# Mutating a nanobody against a Bacteroidales lysozyme

Our target is a lysozyme from Bacteroidales, or possibly one domain of it: MERCAVFRRFGKDSVLLAVLSYNVGVYRLLGGGRLKKSRLVRKLEAGDRDIYREYVSFRMYRGKVLKGLEVRRKVEFALLFVP

Our starting binder is this nanobody, numbered sequentially along its chain: QVQLQESGGGLVQAGGSLRLSCAASGNTSGILAMGWYRQAPGKEREFVAGILSGGRTNYADSVKGRFTISRDNAKNTVYLQMNSLKPEDTAVYYCAVFSRGEYDPDVYYLYWGQGTQVTVSS

Predicted starting complex, target first:
Amino acid sequence: MERCAVFRRFGKDSVLLAVLSYNVGVYRLLGGGRLKKSRLVRKLEAGDRDIYREYVSFRMYRGKVLKGLEVRRKVEFALLFVP
Amino acid sequence: QVQLQESGGGLVQAGGSLRLSCAASGNTSGILAMGWYRQAPGKEREFVAGILSGGRTNYADSVKGRFTISRDNAKNTVYLQMNSLKPEDTAVYYCAVFSRGEYDPDVYYLYWGQGTQVTVSS
Repeated sequence: MERCAVFRRFGKDSVLLAVLSYNVGVYRLLGGGRLKKSRLVRKLEAGDRDIYREYVSFRMYRGKVLKGLEVRRKVEFALLFVP
Repeated sequence: QVQLQESGGGLVQAGGSLRLSCAASGNTSGILAMGWYRQAPGKEREFVAGILSGGRTNYADSVKGRFTISRDNAKNTVYLQMNSLKPEDTAVYYCAVFSRGEYDPDVYYLYWGQGTQVTVSS
């Protein structure tokens, strides 16, 4: 899994982050250019395992909440998150 | 592409047990996770249980201690053993598979089964 290598330092969270990054881009998660590091990544780096709301928050397209993206985030989290 | 076939649903009395099966076929080499969701009439589809390719499991709080997810890797089949069933467990149960593509390693696919009805009478 090529994108997992980018997130290797996140250990057991690497698969979850790799999958999300395919949809939202690495810079939106880790920061880069004009983008700040995401709250999701800041919480994971701090050891905070309560990240469901942060993960599901990646449900916007052009400033609007898309229900399809929200459903996809929920499914991804349920299947891929390791507590 | 991955095809999913659920089986094992039915009508059962409260306190009873059922075992659901979901067989994955097609290009199964990229499967990362398998699991179960359920949907009762008029409600949103909710997570029930999941199992990662490495064997770790996760459960919704409402089913912990009563349901057990397991996998037969040789058959690419996931099972949901449902014990101590309650009327609140009545729903259509859907198998879900999360997989990466064979030819597009940066693409991830979510596959759903057609569902199997579980009805728990009081």

Every structure and binding outcome here is a computer model's prediction, not a measurement.

## Leu110 to Tyr

We begin in the binder's CDR3, where Leu110 to Tyr makes a weaker predicted binder than the starting design, our baseline. Tyrosine is larger and more polar, but the model cannot place either version reliably on the target, so we have no contacts to explain the difference. We keep leucine.

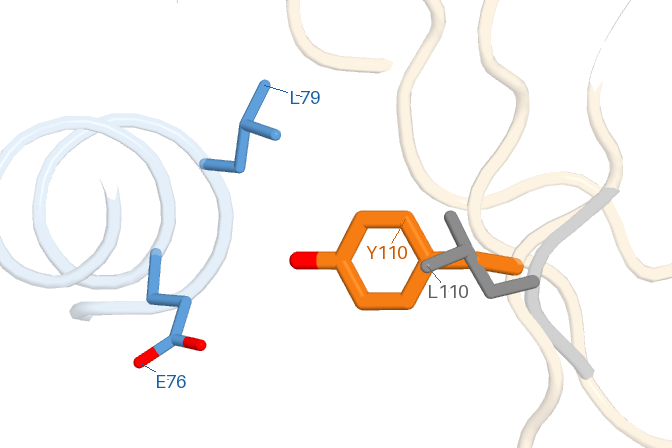
Leu110 to Tyr near the target's Glu76 and Leu79, with the old binder laid onto the new pose, the old side chain in gray, the new one in orange and target residues in blue. These views use one predicted model apiece and draw its polar contacts as dashes; some don't hold up in repeat predictions, and the text doesn't count them.

## Arg56 to Tyr

Over in CDR2, Arg56 to Tyr is predicted to benefit binding. With arginine there was no dependable docking arrangement. Now there is one, and the tyrosine rests against Val82 and Pro83 at the target's C-terminus. A flat ring plausibly suits those nonpolar side chains better than a flexible, charged arginine. This candidate becomes the baseline.

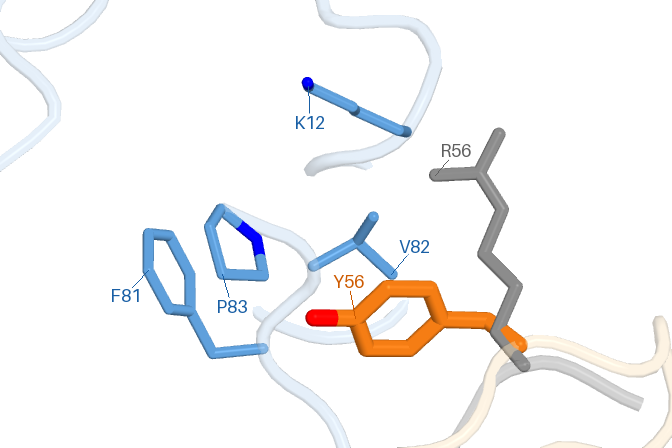
Arg56 to Tyr, with the target's Lys12, Phe81, Val82 and Pro83.

## Val107 to Ile

Swapping CDR3's Val107 to Ile should leave us with about as good a binder, the model says. Valine lies against the target's Tyr22, while isoleucine, one carbon larger, finds no consistent partner. That contact seems to count for little at this stage. The baseline stays.

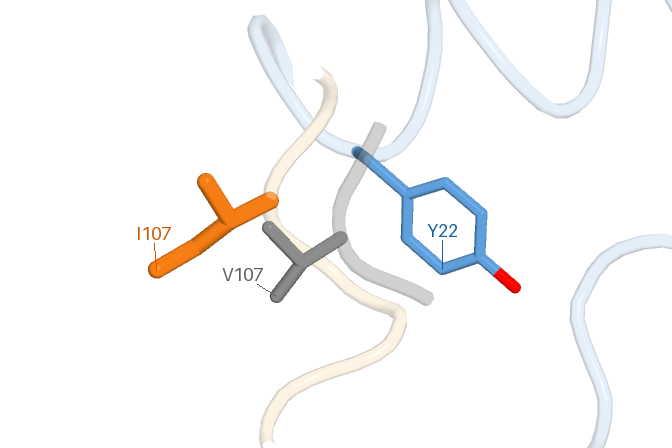
Val107 to Ile beside the target's Tyr22.

## Gly50 to Ser

With Gly50 to Ser, in CDR2, predicted engagement with the target fades. Glycine only grazes the target's Leu79, whereas serine presses against it and hydrogen-bonds to its backbone. The binder's Asn58 also gains a hydrogen bond to the target's Phe81 backbone, and its Ala96 reaches Leu79.

But the salt bridge from the binder's Arg100 to the target's Glu2 disappears. Perhaps filling the space at position 50 shifts the whole fit. Notice that new contacts need not add up to a better design. We keep glycine.

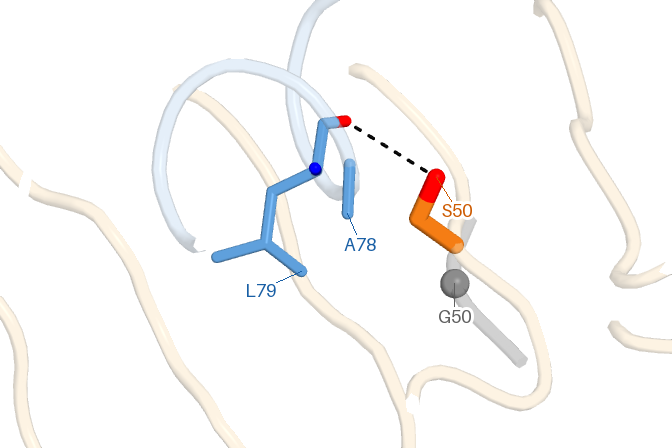
Gly50 to Ser, with the target's Ala78 and Leu79.

## Tyr108 to Arg

Our next candidate, Tyr108 to Arg in CDR3, is a large regression in predicted binding. The tyrosine lies against the target's helical Val19 and Tyr22, and its backbone hydrogen-bonds to the target's Arg72. With arginine, the model no longer settles on a complex. We have probably removed useful nonpolar surface while bringing positive charge near Arg72. Tyrosine stays.

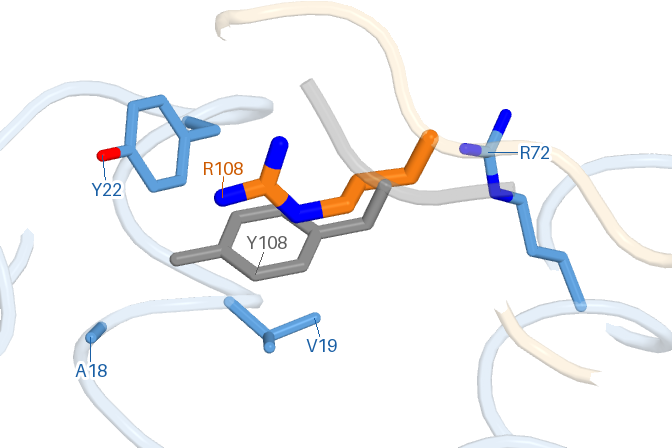
Tyr108 to Arg among the target's Ala18, Val19, Tyr22 and Arg72.

## Ala33 to Asp

In CDR1, Ala33 to Asp sharply reduces predicted affinity. Alanine's methyl group touches the target's Leu79, and with aspartate the docking becomes uncertain. Aspartate is both larger and charged, so crowding or the cost of burying a carboxylate could be responsible. We keep alanine.

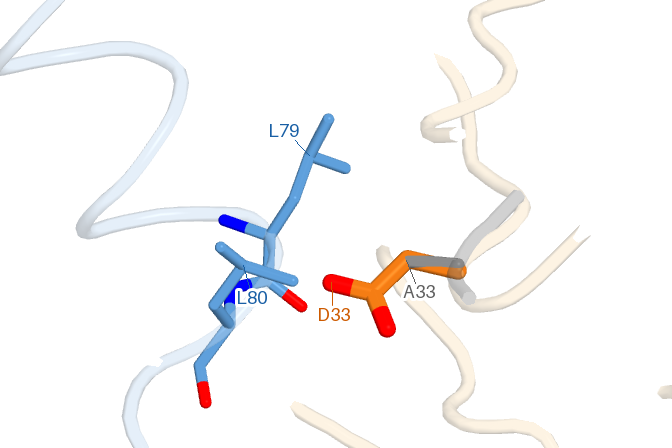
Ala33 to Asp near the target's Leu79 and Leu80, with the variant laid onto the earlier design's pose.

## Val107 to Trp

Back in CDR3, Val107 to Trp gives a weaker predicted binder than the baseline. Valine's contact with the target's Tyr22 gives way to a complex the model cannot pin down. Since isoleucine was tolerated, I infer that this spot has room for a little growth, but not for an indole ring. The baseline is unchanged.

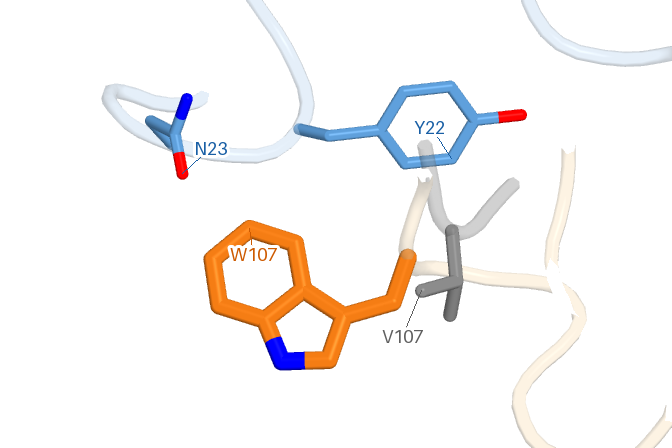
Val107 to Trp, with the target's Tyr22 and Asn23.

## Gly50 to Ala

For predicted binding, the binder's Gly50 to Ala is harmful. We add just a methyl group where glycine brushes the target's Leu79, and the placement becomes unreliable. Polar serine and nonpolar alanine both do worse, which suggests that this position needs glycine's empty space or its backbone freedom. Glycine remains.

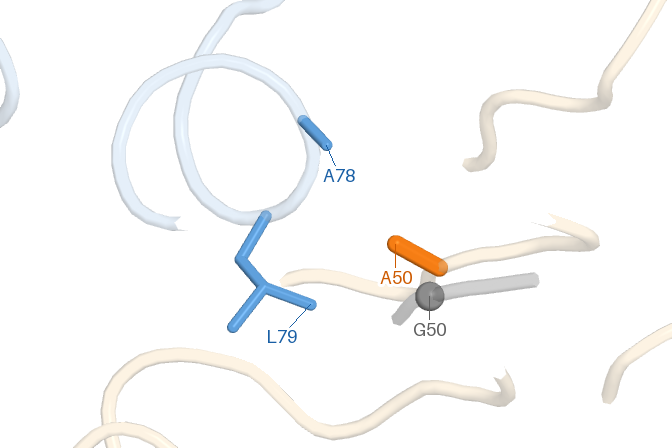
Gly50 to Ala, with the target's Ala78 and Leu79.

## Gly35 to Arg

Changing CDR1's Gly35 to Arg is expected to leave a much weaker binder. This glycine also skims the target's Leu79, and the arginine version has no well-defined binding arrangement. A long, charged side chain probably fills space that the target's helix needs. We discard the mutation.

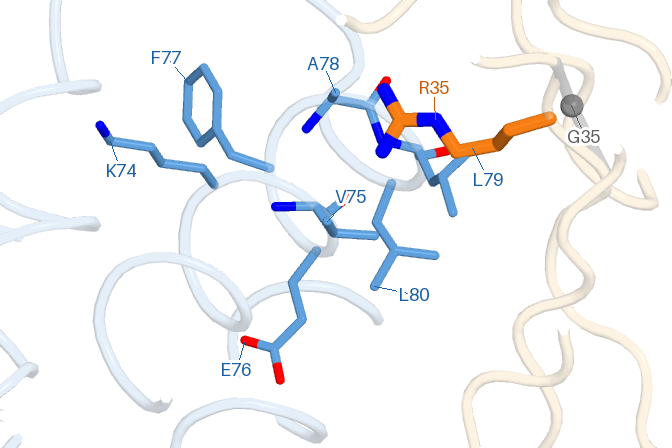
Gly35 to Arg beside target residues Lys74 through Leu80, with the variant laid onto the earlier design's pose.

## Ser53 to Asn

With Ser53 to Asn, in CDR2, modelled engagement holds about steady. Neither side chain keeps any regular contact with the target, so trading one small polar residue for another presumably changes little. We stay with serine.

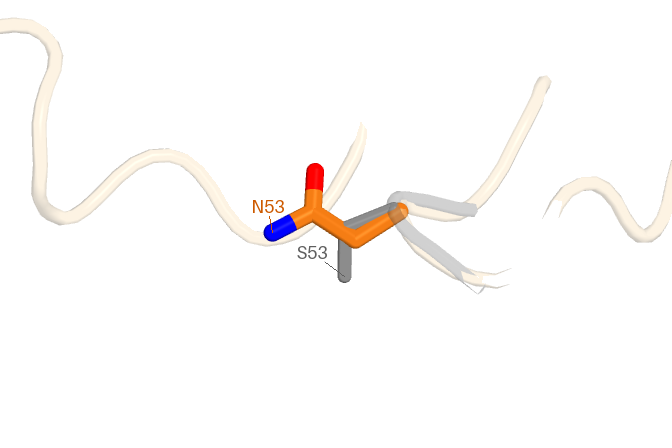
Ser53 to Asn, with no target residue close enough to be drawn.

## Ala33 to Ile

The candidate with CDR1's Ala33 to Ile falls far below the baseline in predicted binding. You might expect isoleucine to extend alanine's nonpolar contact with the target's Leu79, yet no convincing complex emerges. Put this beside aspartate, and size looks like the shared problem. Alanine stays.

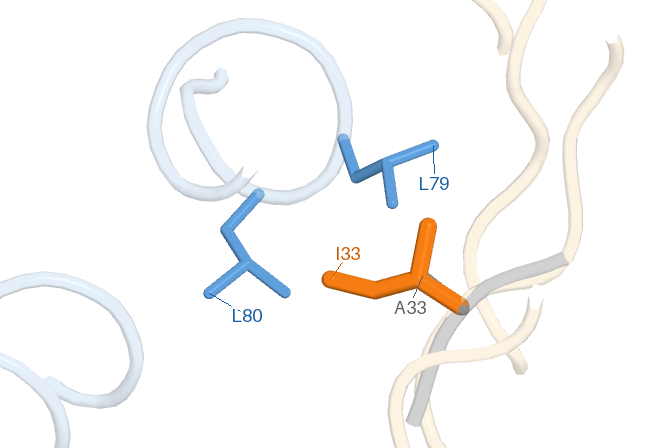
Ala33 to Ile near the target's Leu79 and Leu80, with the variant laid onto the earlier design's pose.

## Tyr56 to Trp

Returning to CDR2, Tyr56 to Trp lowers predicted affinity. Tyrosine sits against the target's Val82 and Pro83, while tryptophan leaves the docking unresolved. Being aromatic is apparently not enough, and the wider ring system may fit this short tail poorly. We keep tyrosine.

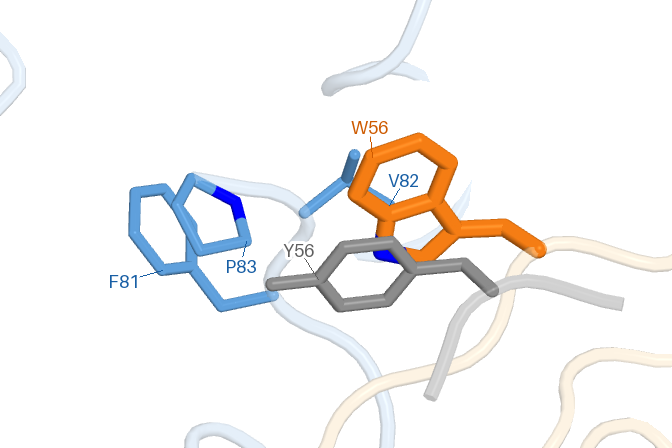
Tyr56 to Trp, with the target's Phe81, Val82 and Pro83.

## Phe98 to Glu

Now take Phe98 to Glu, in CDR3, which makes a far stronger predicted binder. Glutamate touches the same target residues as phenylalanine, Val19, Glu76 and Leu80, and even puts its negative charge close to that of Glu76. Those local contacts don't explain the gain.

Elsewhere, the binder's framework Tyr37 gains a hydrogen bond to the target's Val75 backbone. The backbone of the binder's Asp106 hydrogen-bonds to the target's Arg3, which the binder's Tyr108 now touches too. Removing a bulky ring may let the surrounding residues settle closer. This is our new baseline.

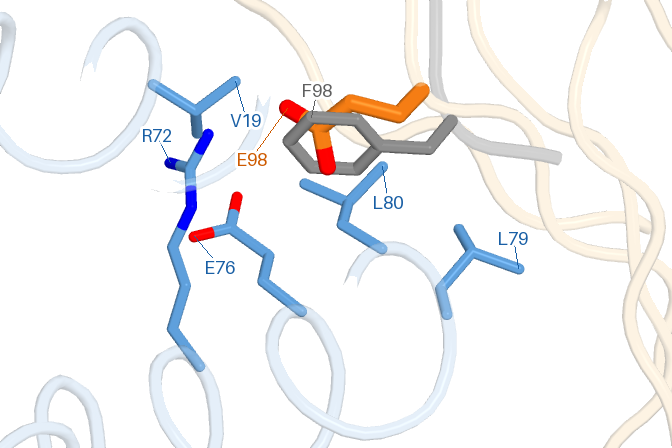
Phe98 to Glu among the target's Val19, Arg72, Glu76, Leu79 and Leu80.

## Glu98 to Ile, Val107 to Ile and Tyr108 to Phe

Here CDR3 changes in three places, Glu98 to Ile, Val107 to Ile and Tyr108 to Phe, and together they benefit predicted binding. Ile98 removes the like charge beside the target's Glu76, keeps touching that residue and Leu80, and trades Val19 for Leu79. Ile107 meets the target's Tyr22, as valine did. Phe108 still covers the target's Ala18, Val19 and Tyr22, gives up Arg3, and makes a backbone hydrogen bond to Arg72.

The hydrogen bonds just gained by the binder's Tyr37 and Asp106 backbone are lost, so they appear dispensable. Less repulsion and a better nonpolar fit would make sense, but we cannot credit any single mutation, and Val107 to Ile alone was neutral in an earlier baseline. All three are carried forward.

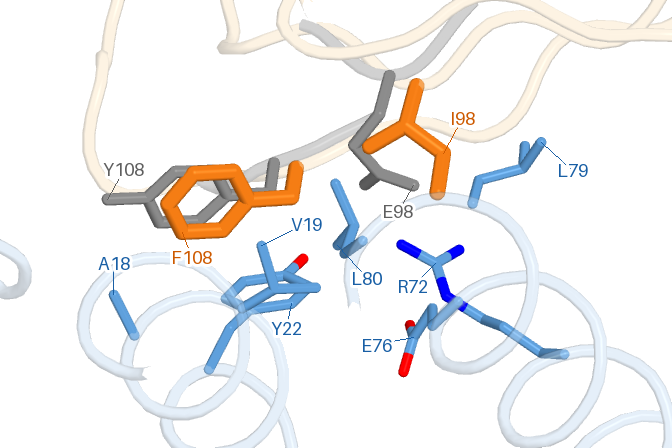
Tyr108 to Phe and Glu98 to Ile, with the target's Ala18, Val19, Tyr22, Arg72, Glu76, Leu79 and Leu80.

## Asp106 to Glu

Swapping CDR3's Asp106 to Glu is expected to leave binding about the same. Aspartate lies against the target's Arg3 and hydrogen-bonds to its backbone. The longer glutamate stays in contact but forms a salt bridge instead. The exchange looks roughly even, and we keep aspartate.

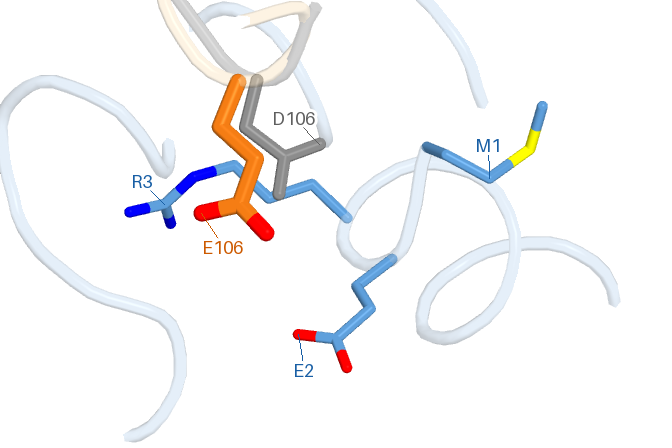
Asp106 to Glu, with the target's Met1, Glu2 and Arg3.

## Leu32 to Ile

With Leu32 to Ile, in CDR1, predicted engagement stays roughly level. Leucine lightly brushes the target's Val15, Val19 and Leu80. Isoleucine makes firmer contact with Leu80, but the binder's neighboring Ala33 loses touch with the target's Leu79. Gain and loss may cancel, and the baseline stands.

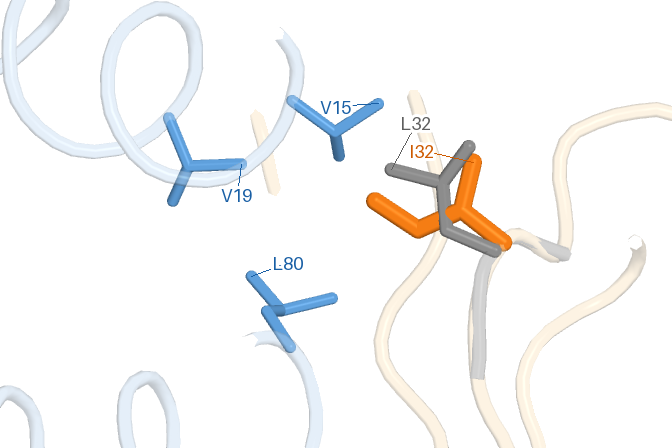
Leu32 to Ile, with the target's Val15, Val19 and Leu80.

## Leu110 to Asp

The candidate with CDR3's Leu110 to Asp is a major step back in predicted binding. Leucine nestles against the target's Val75. Aspartate loses that contact and only grazes the target's Arg72, without forming a salt bridge. Since tyrosine also did worse in the starting design, a medium-sized aliphatic side chain seems the best match. Leucine stays.

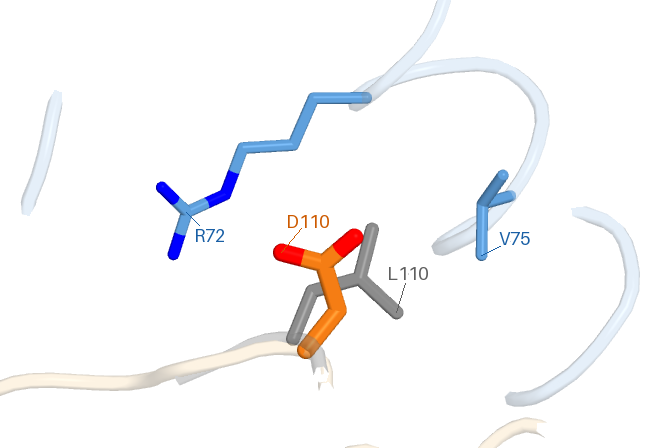
Leu110 to Asp, with the target's Arg72 and Val75.

## Asp106 to Gly, Tyr109 to Gln and Leu110 to Ser

Combining Asp106 to Gly, Tyr109 to Gln and Leu110 to Ser, all in CDR3, greatly reduces predicted affinity. Gly106 abandons the target's Arg3 and just brushes Tyr22. Gln109 loses tyrosine's slight contact with the target's Arg72, and Ser110 only skims Arg72 and Val75 where leucine held firmly to Val75.

Nearby, the binder's Ile98 picks up the target's Val75 and its Phe108 picks up Met1, but Ile107 loses the target's Tyr22 and Phe108 loses Ala18. The loop appears to rearrange. The serine result fits what aspartate showed at position 110, though we cannot divide the blame among these mutations. None is kept.

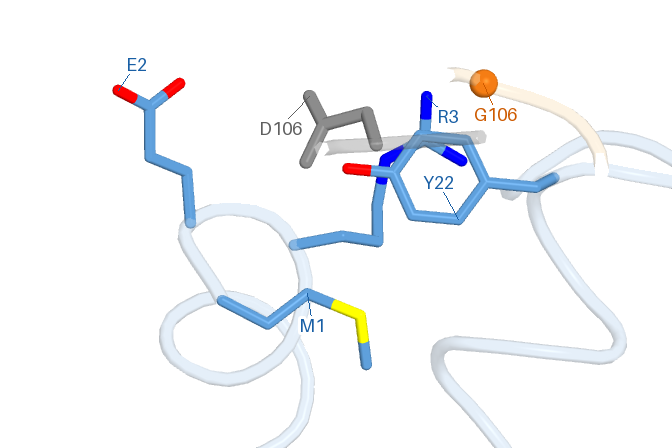
Asp106 to Gly, with the target's Met1, Glu2, Arg3 and Tyr22.

## The resulting design

Our best design carries Arg56 to Tyr, Phe98 to Ile, Val107 to Ile and Tyr108 to Phe: QVQLQESGGGLVQAGGSLRLSCAASGNTSGILAMGWYRQAPGKEREFVAGILSGGYTNYADSVKGRFTISRDNAKNTVYLQMNSLKPEDTAVYYCAVISRGEYDPDIFYLYWGQGTQVTVSS

Its predicted binding is far better than the starting design's, although the model is only moderately confident in the interface.

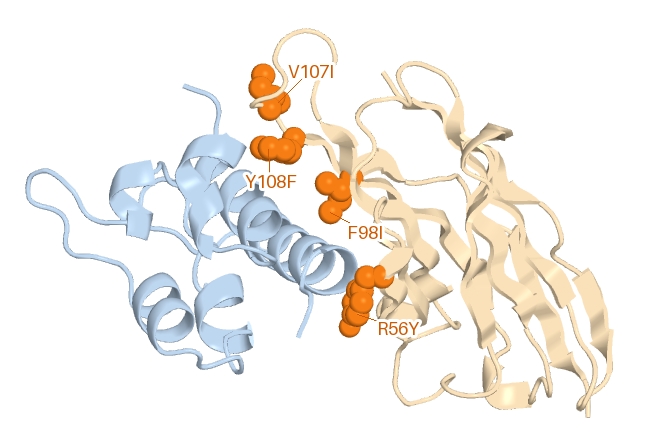
The whole final complex, with the target in pale blue, the binder in pale orange and side chains that differ from the start as orange spheres.

## What this target wants

So what do the predictions favor? Mostly, nonpolar side chains of the right size around the target's C-terminal helix. The binder's Ile98 meets the target's Glu76, Leu79 and Leu80, and its Leu110 meets Val75. In support, the binder's framework Tyr37 and Trp112 also touch Val75, its Phe47 touches the target's Ala78, and its Leu52 touches Leu80, though none of these was varied.

On either side, the predictions favor single aromatic rings: the binder's Tyr56 against the target's Val82 and Pro83, and Phe or Tyr at binder position 108 against Ala18, Val19 and Tyr22. Valine or isoleucine serves at binder position 107. Near the target's N-terminus, the binder's Arg100 pairs with Glu2, and either acidic residue at binder position 106 engages Arg3.

Above all, the models favor leaving room for the target's Leu79, so keep the binder's Ala33, Gly35 and Gly50 small. They disfavor tryptophan at binder positions 56 and 107, phenylalanine at 98, arginine at 56 and 108, and aspartate or tyrosine at 110.